A nanobody against a Bacillus DUF4097 beta strand repeat protein

The surface that this nanobody covers is a run of beta strands and an adjoining loop on a DUF4097 family beta strand repeat-containing protein from Bacillus. Acidic and basic side chains lie close together there, interspersed with nonpolar ones. Every structure and binding outcome described here is computed rather than measured.

The target sequence is: MNYKTTSGDIDLLQDNQNEEIDIVTTSGSVSVEYQKEPASLAVDFQADSGDASVNLDQILYKEKSEHRIVGYVGDSGISNHLKVRTTSGDIELN

The starting nanobody, of 114 residues, is: QVQLQESGGGLVQAGGSLRLSCAASGSIDDDDDVGWYRQAPGKQREFVAISISDVPIYAGSVKGRFTISRDNAKNTVYLQMNSLEPEDTAVYYCNVWKEGVRYWGQGTQVTVSA

Here is the predicted structure of the unmutated complex.
């Protein structure tokens, strides 16, 4: 699924761990919440002038800074991707 | 849509090297994720190497021996395979994740003989 917006916040509540998600916004914050913690997920966040955070207990980080997160949950079978880009605003995954 | 075609597979003796190529019919940029998976007969498909944007992740069984790379100007993804072992015998599949869509190639056979 692709979400592109110029303004306004994006709040997603996901109940399907097998969905590929790509979000691009110019302004506004992005919040993604899974009803169940994903068994397998690749995460790729970039917040140019905001903060990126992930609140998944089992995440393994490859990159982690205030603005950039690359990491994954699960074993060698990484299968689904959540990619989020913002120019301004925060990115939060719960 | 992106179409992917792997090449470079073949028969090689243990200890040898191969370089797999994956040509994409559409553009690949730095923000796209790319990867290689493999499947041996009677086994599940397993990841070999993926690059989340420009951050590579390798399966433990190939770390230090295989290198994923890409040339975005040529819309091509590579897998350099060194120190090949018979256990690396499989069909290798290219994968690209672009704008929320996952694309797969048709696969190329790699056979490593003792």
């Amino acid at each position: 699924m692709n979400y592109k917006t110029t303004s306004g916040d994006i709040d997603l509540l996901q109940d399907n761990q097998n969905e590929e998600i790509d979000i691009v916004t110019t302004s506004g914050s992005v919040s993604v919440e899974y009803q169940k913690e994903p068994a397998s997920l690749a995460v790729d966040f970039q917040a140019d002038s905001g903060d990126a955070s992930v609140n998944l207990d089992q995440i393994l980080y490859k990159e982690k800074s205030e603005h950039r997160i690359v990491g994954y949950v699960g074993d060698s079978g990484i299968s689904n991707h959540l990619k989020v880009r913002t120019t301004s605003g925060d990115i939060e995954l719960n | 849509q992106v179409q992917l075609q792997e090449s470079g597979g073949g028969l090689v003796q243990a200890g040898g090297s191969l370089r797999l190529s994956c040509a994409a019919s559409g553009s690949i940029d730095d923000d796209d994720d790319v990867g290689w998976y493999r499947q041996a007969p009677g086994k599940q498909r397993e990841f070999v190497a993926i690059s989340i944007s420009d951050v590579p992740i390798y399966a433990g069984s190939v770390k230090g021996r295989f290198t994923i790379s890409r040339d975005n100007a040529k819309n091509t993804v590579y897998l350099q395979m060194n120190s090949l072992e018979p256990e690396d015998t499989a069909v290798y599949y290219c994968n690209v994740w672009k704008e929320g869509v996952r694309y797969w190639g048709q696969g190329t056979q790699v056979t490593v003989s003792a």

Numbering is sequential along each chain and follows no antibody scheme. Each variant is made from the best design so far, called the parent, and compared with it.

The first variant combines D29S and D33S in CDR1 with R102Q in CDR3. Binder Asp29 has no steady partner, while Asp33 forms a salt bridge with target Lys83 and a hydrogen bond with His81, close to the like charge of Asp44. Binder Arg102 pairs with target Glu20 and hydrogen-bonds to His81 and the Ser79 backbone. Carrying these changes, the binder forms a far weaker predicted interaction than the parent, and cannot be placed reliably on the target. Losing two salt bridges is a plausible cause, though no single change can be blamed.

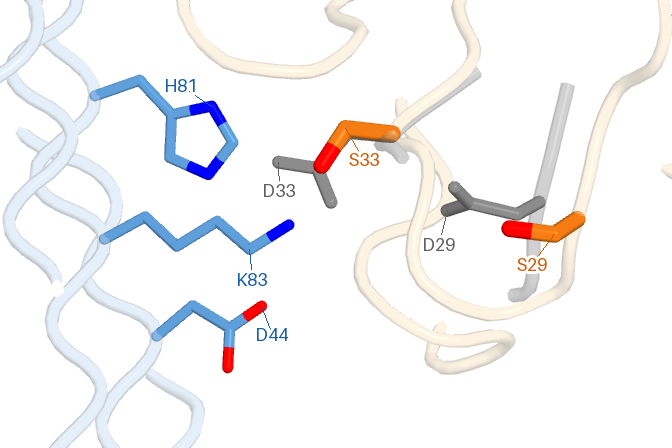
D33S and D29S are shown with target Asp44, His81 and Lys83, with old side chains gray, new ones orange and target residues blue. In every panel, a dashed line is a polar contact in that particular model; a bond that most other predictions lack is treated as absent in the text.

The change I57F alters a CDR2 residue that rests against target Lys62 and Tyr72. Following it, the target is expected to be bound far worse than by the parent. No dependable complex emerges, so the new contacts are unknown. The larger, rigid ring may be hard to accommodate in this parent.

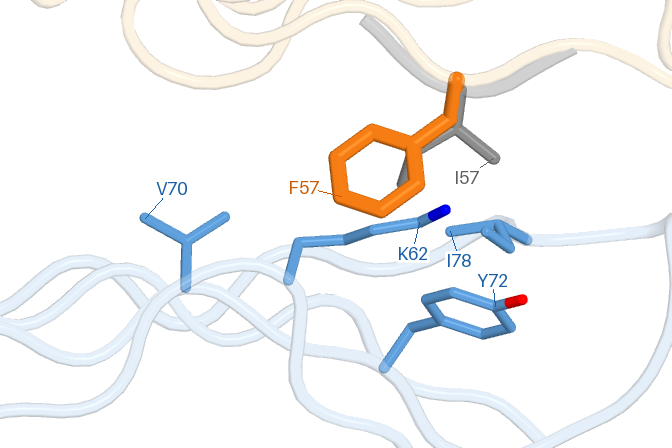
I57F is laid onto the parent's pose beside target Lys62, Val70, Tyr72 and Ile78.

In CDR3, W97Y replaces a tryptophan that hydrogen-bonds to target Glu20 and lies against Glu20, His81 and Lys83. Per the model, this probably lowers affinity greatly, and the binder's position becomes uncertain. Tyrosine is also aromatic and can donate a hydrogen bond, which suggests that the breadth and geometry of the indole matter.

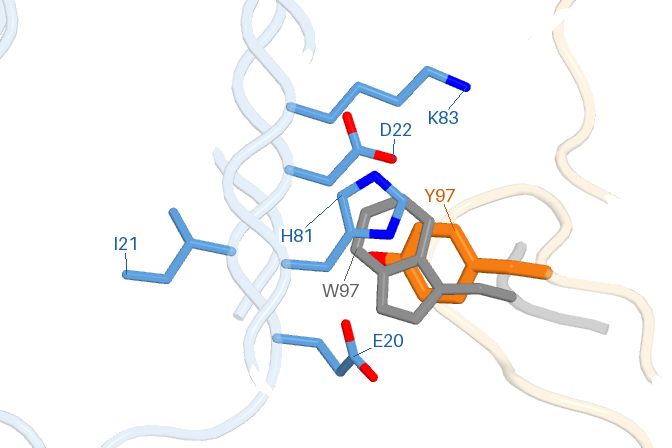
W97Y is shown with target Glu20, Ile21, Asp22, His81 and Lys83.

The next variant joins D31S, D33E and I52V. Binder Asp31 forms a salt bridge with target Arg85 and a backbone hydrogen bond with Lys83, near Asp44. Binder Asp33 engages target His81 and Lys83, and Ile52 of CDR2 covers target Asp44 and Val70. When these changes enter the parent, predicted binding declines steeply, leaving no trustworthy arrangement. Disturbed charge pairing and a smaller nonpolar contact could both contribute.

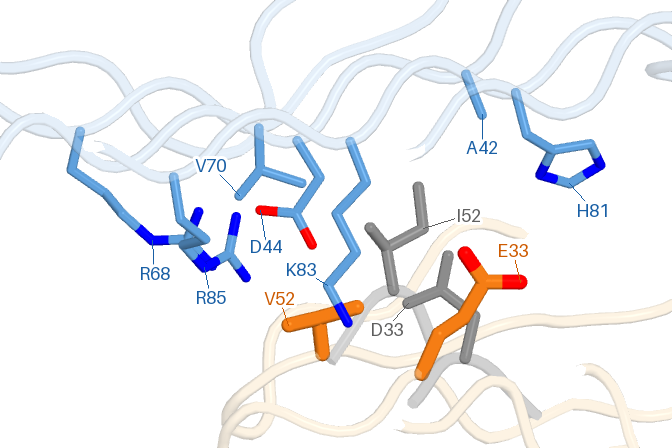
I52V and D33E are shown with target residues including Asp44, Val70, His81 and Lys83.

Another variant brings together D33N, S53F and W97Q. Binder Asp33 and Trp97 both touch target His81 and Lys83, and Ser53 of CDR2 hydrogen-bonds to target Asp44. With these changes, the modelled interaction is far weaker than the parent's and has no well-defined geometry. Loss of the indole would fit the W97Y result, but a charge and a small hydroxyl side chain disappear along with it.

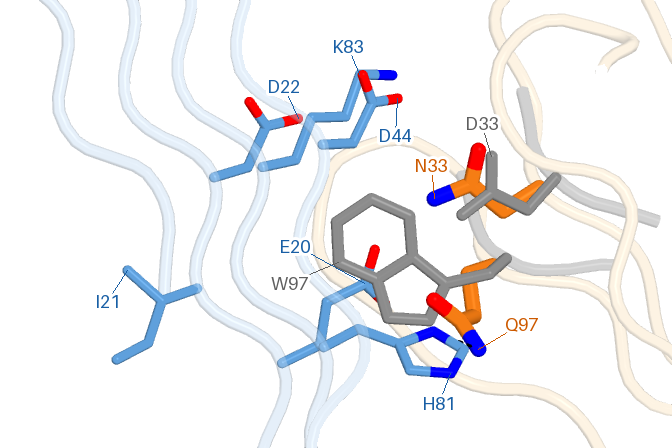
W97Q and D33N are shown with target residues including Glu20, Asp44, His81 and Lys83.

The change E99L affects a CDR3 glutamate that only grazes target Asn2 and Asp22. Following it, the target is predicted to be bound better than by the parent, and this variant becomes the new parent. Leucine brushes the same two residues, so the contacts do not explain the gain. One possibility is that removing a negative charge near target Asp22 eases repulsion, while leucine's shape suits the space.

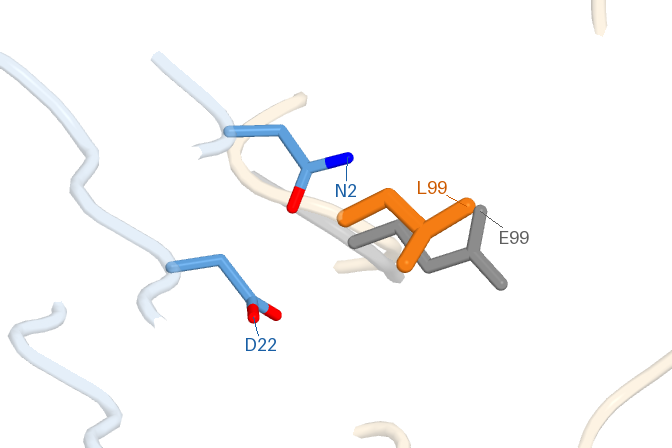
E99L is shown with target Asn2 and Asp22.

I57F is now made in the Leu99 parent, again replacing the isoleucine that meets target Lys62 and Tyr72. According to the model, it probably reduces affinity sharply, and the binder finds no reliable placement. Leu99 apparently does nothing to help accommodate the ring.

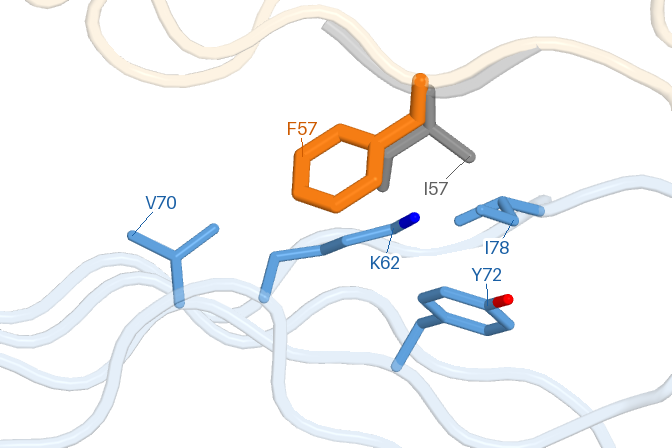
I57F is laid onto the parent's pose among target Lys62, Val70, Tyr72 and Ile78.

The following variant combines D31S, D33S and I57F. The two binder aspartates pair with target Arg85 and Lys83 respectively, and the isoleucine contacts target Lys62 and Tyr72. When all three changes are introduced, computed binding falls far below the parent's, with no credible complex to inspect. Since I57F alone also brings a large loss, this says little about the serines.

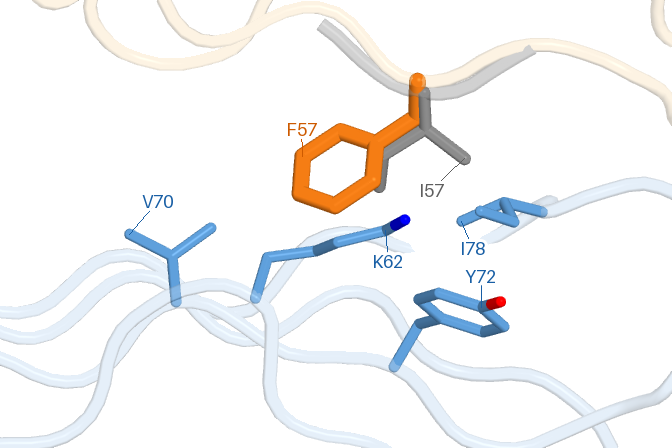
The I57F change of this variant is laid onto the parent's pose with target Lys62, Val70, Tyr72 and Ile78.

D31S is then made alone, at the CDR1 aspartate that engages target Arg85 and Lys83. Carrying it, the binder forms a predicted interaction that roughly matches that of the parent, which is retained. Serine keeps the backbone hydrogen bond to target Lys83 and loses both the Arg85 salt bridge and the like-charge approach to Asp44. Binder Asp33 also settles against target Lys83. The lost attraction and the relieved repulsion may about cancel.

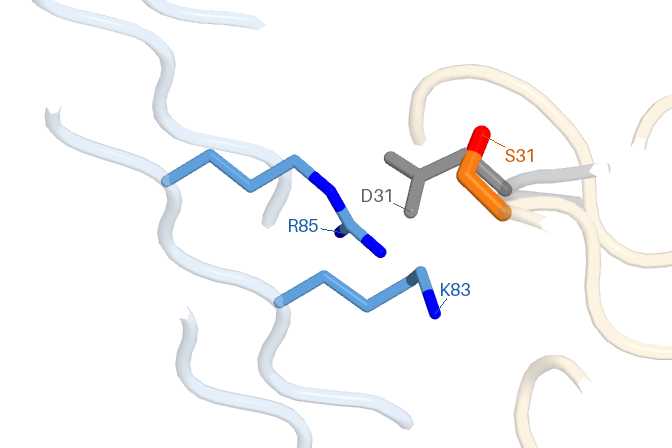
D31S is shown with target Lys83 and Arg85.

L99I exchanges the binder leucine that lightly touches target Asn2 and Asp22 for its isomer. After this change, the target is expected to be bound far worse, and the complex is unresolved. Such light contacts do not account for so large an effect. Isoleucine branches next to the backbone and may disturb the conformation of CDR3.

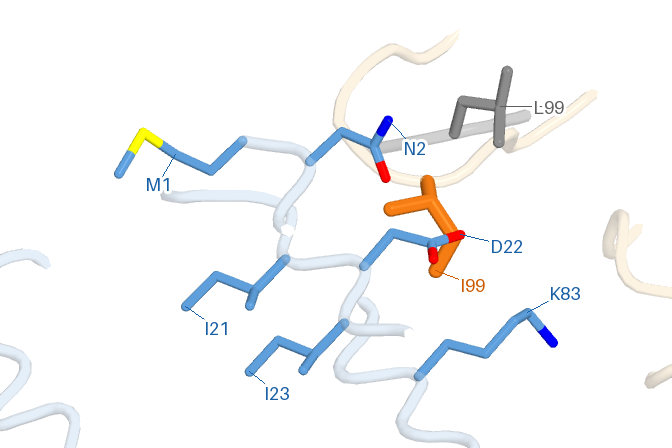
L99I is laid onto the parent's pose near target residues including Asn2, Ile21 and Asp22.

The next combination is D33S, I57F and Y58D. Binder Asp33 engages target His81 and Lys83 near Asp44, binder Ile57 lies against target Lys62 and Tyr72, and Tyr58 of CDR2 has no lasting target contact. Per the model, the combination probably boosts affinity, and it becomes the parent, with Leu99 retained.

Binder Phe57 keeps both of the isoleucine's partners and adds target Ile78, while Ser33 merely skims target His81. Binder Asp31 gains a salt bridge to target Lys83. In the framework, Glu46 now touches target Ser76, and Phe47 makes a backbone-to-backbone hydrogen bond with that serine. Binder Asp54 no longer sits near the like charge of target Glu63, although binder Ser53 loses a hydrogen bond to target Lys83 and binder Val55 loses touch with target Lys62.

These scattered differences suggest that the binder reseats itself in a way that suits the ring. The earlier variant with D33S and I57F differs only in having Ser31 and Tyr58, so Asp58, the retained Asp31 or both appear to matter. Asp58 has no steady target contact, and no variant isolates its role.

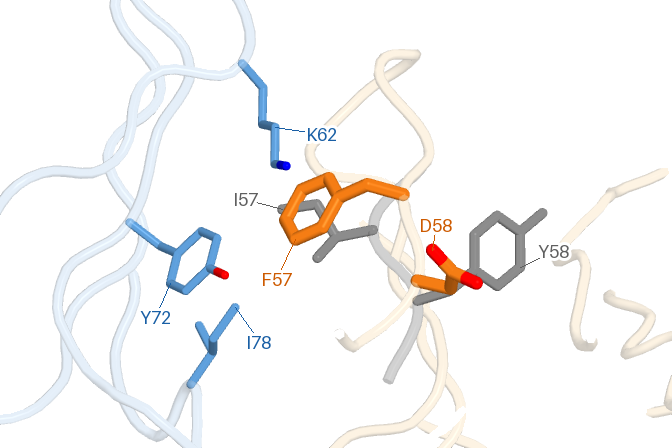
I57F and Y58D are shown with target Lys62, Tyr72 and Ile78.

S53Q lengthens a CDR2 residue that now hydrogen-bonds to both target Asp44 and Arg85. When it is introduced, predicted binding declines severely and the docking becomes doubtful. Glutamine can make hydrogen bonds too, but is probably too long to make them where serine does.

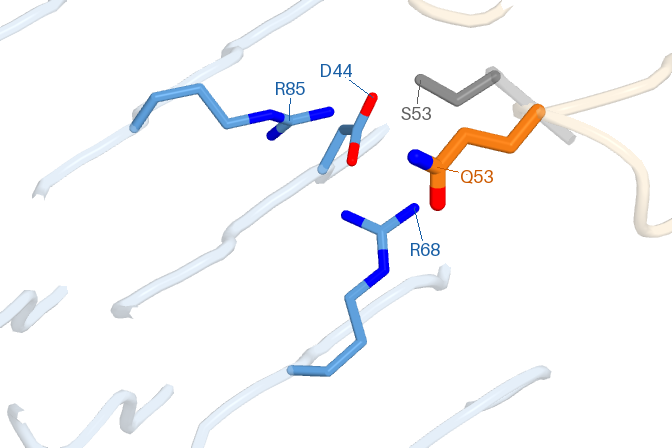
S53Q is laid onto the parent's pose with target Asp44, Arg68 and Arg85.

Nearby in CDR2, V55N replaces a valine that sits against target Glu63 and Val70. Carrying asparagine, the binder forms a far weaker modelled interaction than the parent, with no settled orientation. A polar amide would give up contact with water beside target Val70, probably with little in return.

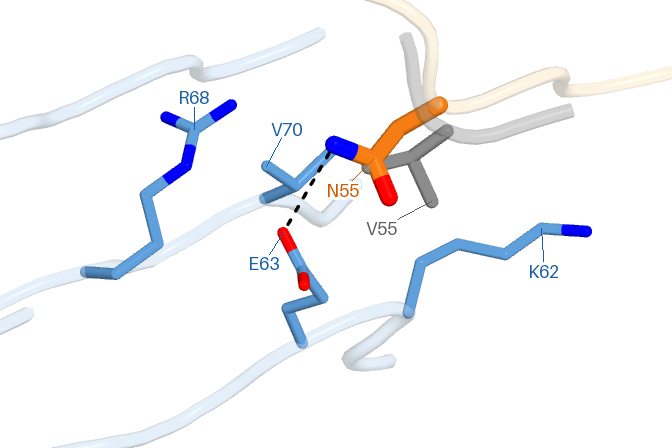
V55N is shown with target Lys62, Glu63, Arg68 and Val70.

D31W, F57W and G100Y place a large aromatic residue in each CDR. Binder Asp31 pairs with target Lys83 and Arg85, Phe57 contacts target Lys62, Tyr72 and Ile78, and Gly100 is just within reach of target Met1, Glu20 and Asp22. Following these changes, the target is predicted to be bound far worse, and no new contacts can be assigned. Crowding and lost salt bridges are both plausible, but cannot be separated.

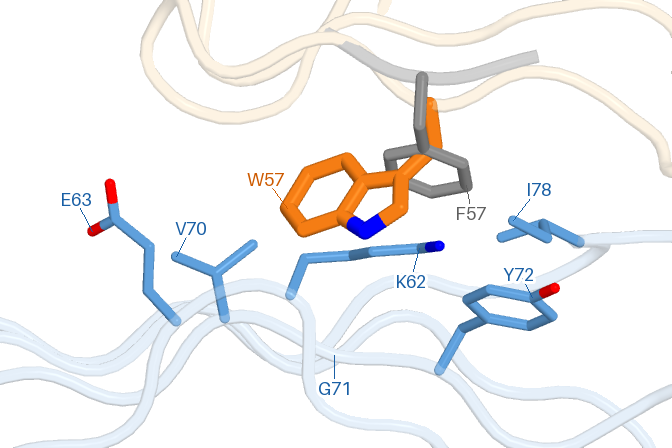
F57W is laid onto the parent's pose with target residues including Lys62, Tyr72 and Ile78.

A further variant carries D31L, L99M and G100R. It replaces the binder aspartate paired with target Lys83 and Arg85, and two CDR3 residues in glancing contact with target Asp22 and its neighbours. Per the model, affinity probably drops a long way, and the binding geometry is unclear. The cause could lie in the missing charge pairs, an altered CDR3 loop or both.

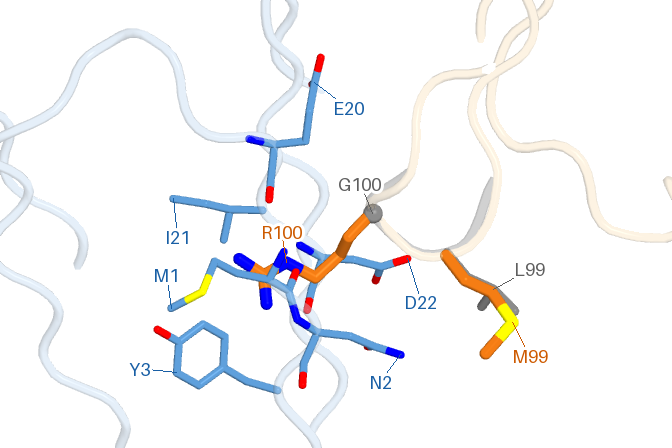
G100R and L99M are shown with target residues including Met1, Asn2, Glu20 and Asp22.

G100T alters only the CDR3 glycine that skirts target Met1, Glu20 and Asp22. When it enters the parent, computed binding declines greatly, and the model cannot position the binder with assurance. The loop may need a backbone shape or close approach that glycine permits, which would also fit the variants containing Tyr100 and Arg100.

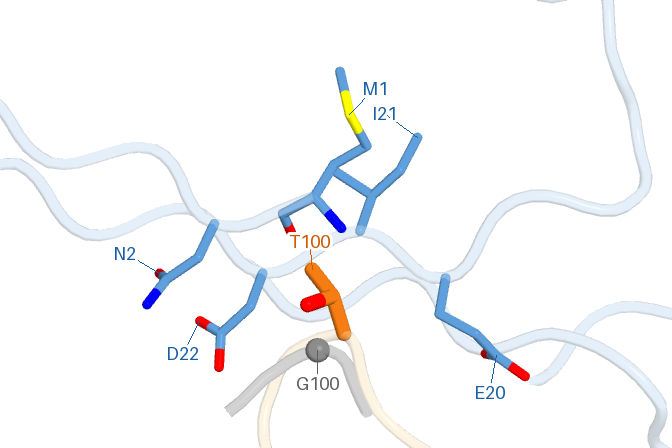
G100T is laid onto the parent's pose near target Met1, Asn2, Glu20, Ile21 and Asp22.

D31E adds a methylene group to the CDR1 acid that pairs with target Lys83 and Arg85. Carrying it, the binder forms a predicted interaction about equal to that of the parent, which stays in place. Glutamate preserves both salt bridges and the backbone hydrogen bond to target Lys83. The long, flexible basic partners can presumably adjust to its reach.

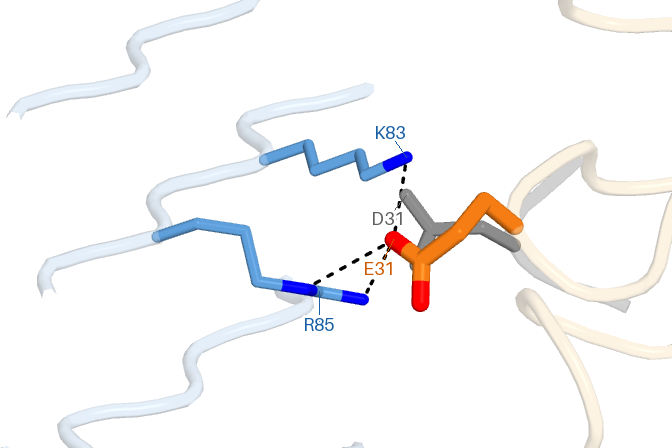
D31E is shown with target Lys83 and Arg85.

The best design overall carries D33S, I57F, Y58D and E99L. It is predicted to bind far better than the starting nanobody, with moderate confidence in the modelled interface.

Its sequence is: QVQLQESGGGLVQAGGSLRLSCAASGSIDDDDSVGWYRQAPGKQREFVAISISDVPFDAGSVKGRFTISRDNAKNTVYLQMNSLEPEDTAVYYCNVWKLGVRYWGQGTQVTVSA

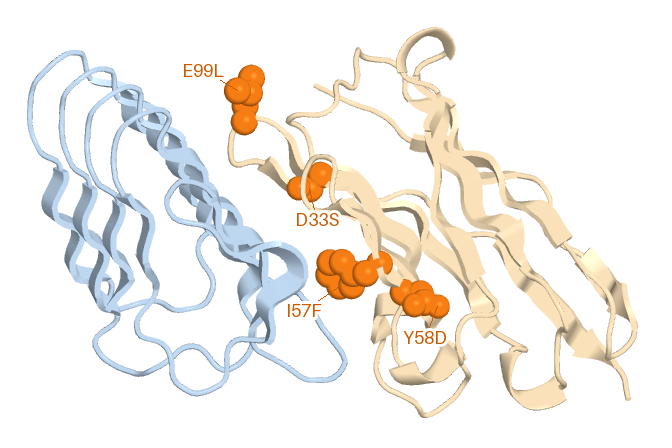
The whole final complex is shown with the target pale blue, the binder pale orange and the side chains that differ from the start as orange spheres.

Against this target, the predictions favor a CDR3 that lays the broad indole of Trp97 across target Glu20, Ile21, Asp22, His81 and Lys83. Binder Arg102 ties target Glu20 to His81 and the loop backbone at Ile78 and Ser79, though it is never changed alone. Leucine at binder position 99 and glycine at 100 are preferred despite their slight contacts.

In CDR2, the predictions favor nonpolar side chains over target Val70, Tyr72 and Ile78, supplied by binder Ile50, Ile52, Val55 and Phe57, with the phenylalanine favored only in the company of Asp31, Ser33 and Asp58. A small hydroxyl side chain at binder position 53 suits target Asp44 and Arg85, and binder Asp54 pairs with target Arg68. Framework Tyr37, Glu46 and Phe47 hold the target loop at Ser76 and Ile78, and either acid at binder position 31 serves target Lys83 and Arg85.

The changes to avoid, by these predictions, are a smaller ring at binder position 97, a longer side chain at 53, a polar one at 55, and branching next to the backbone at 99 or 100.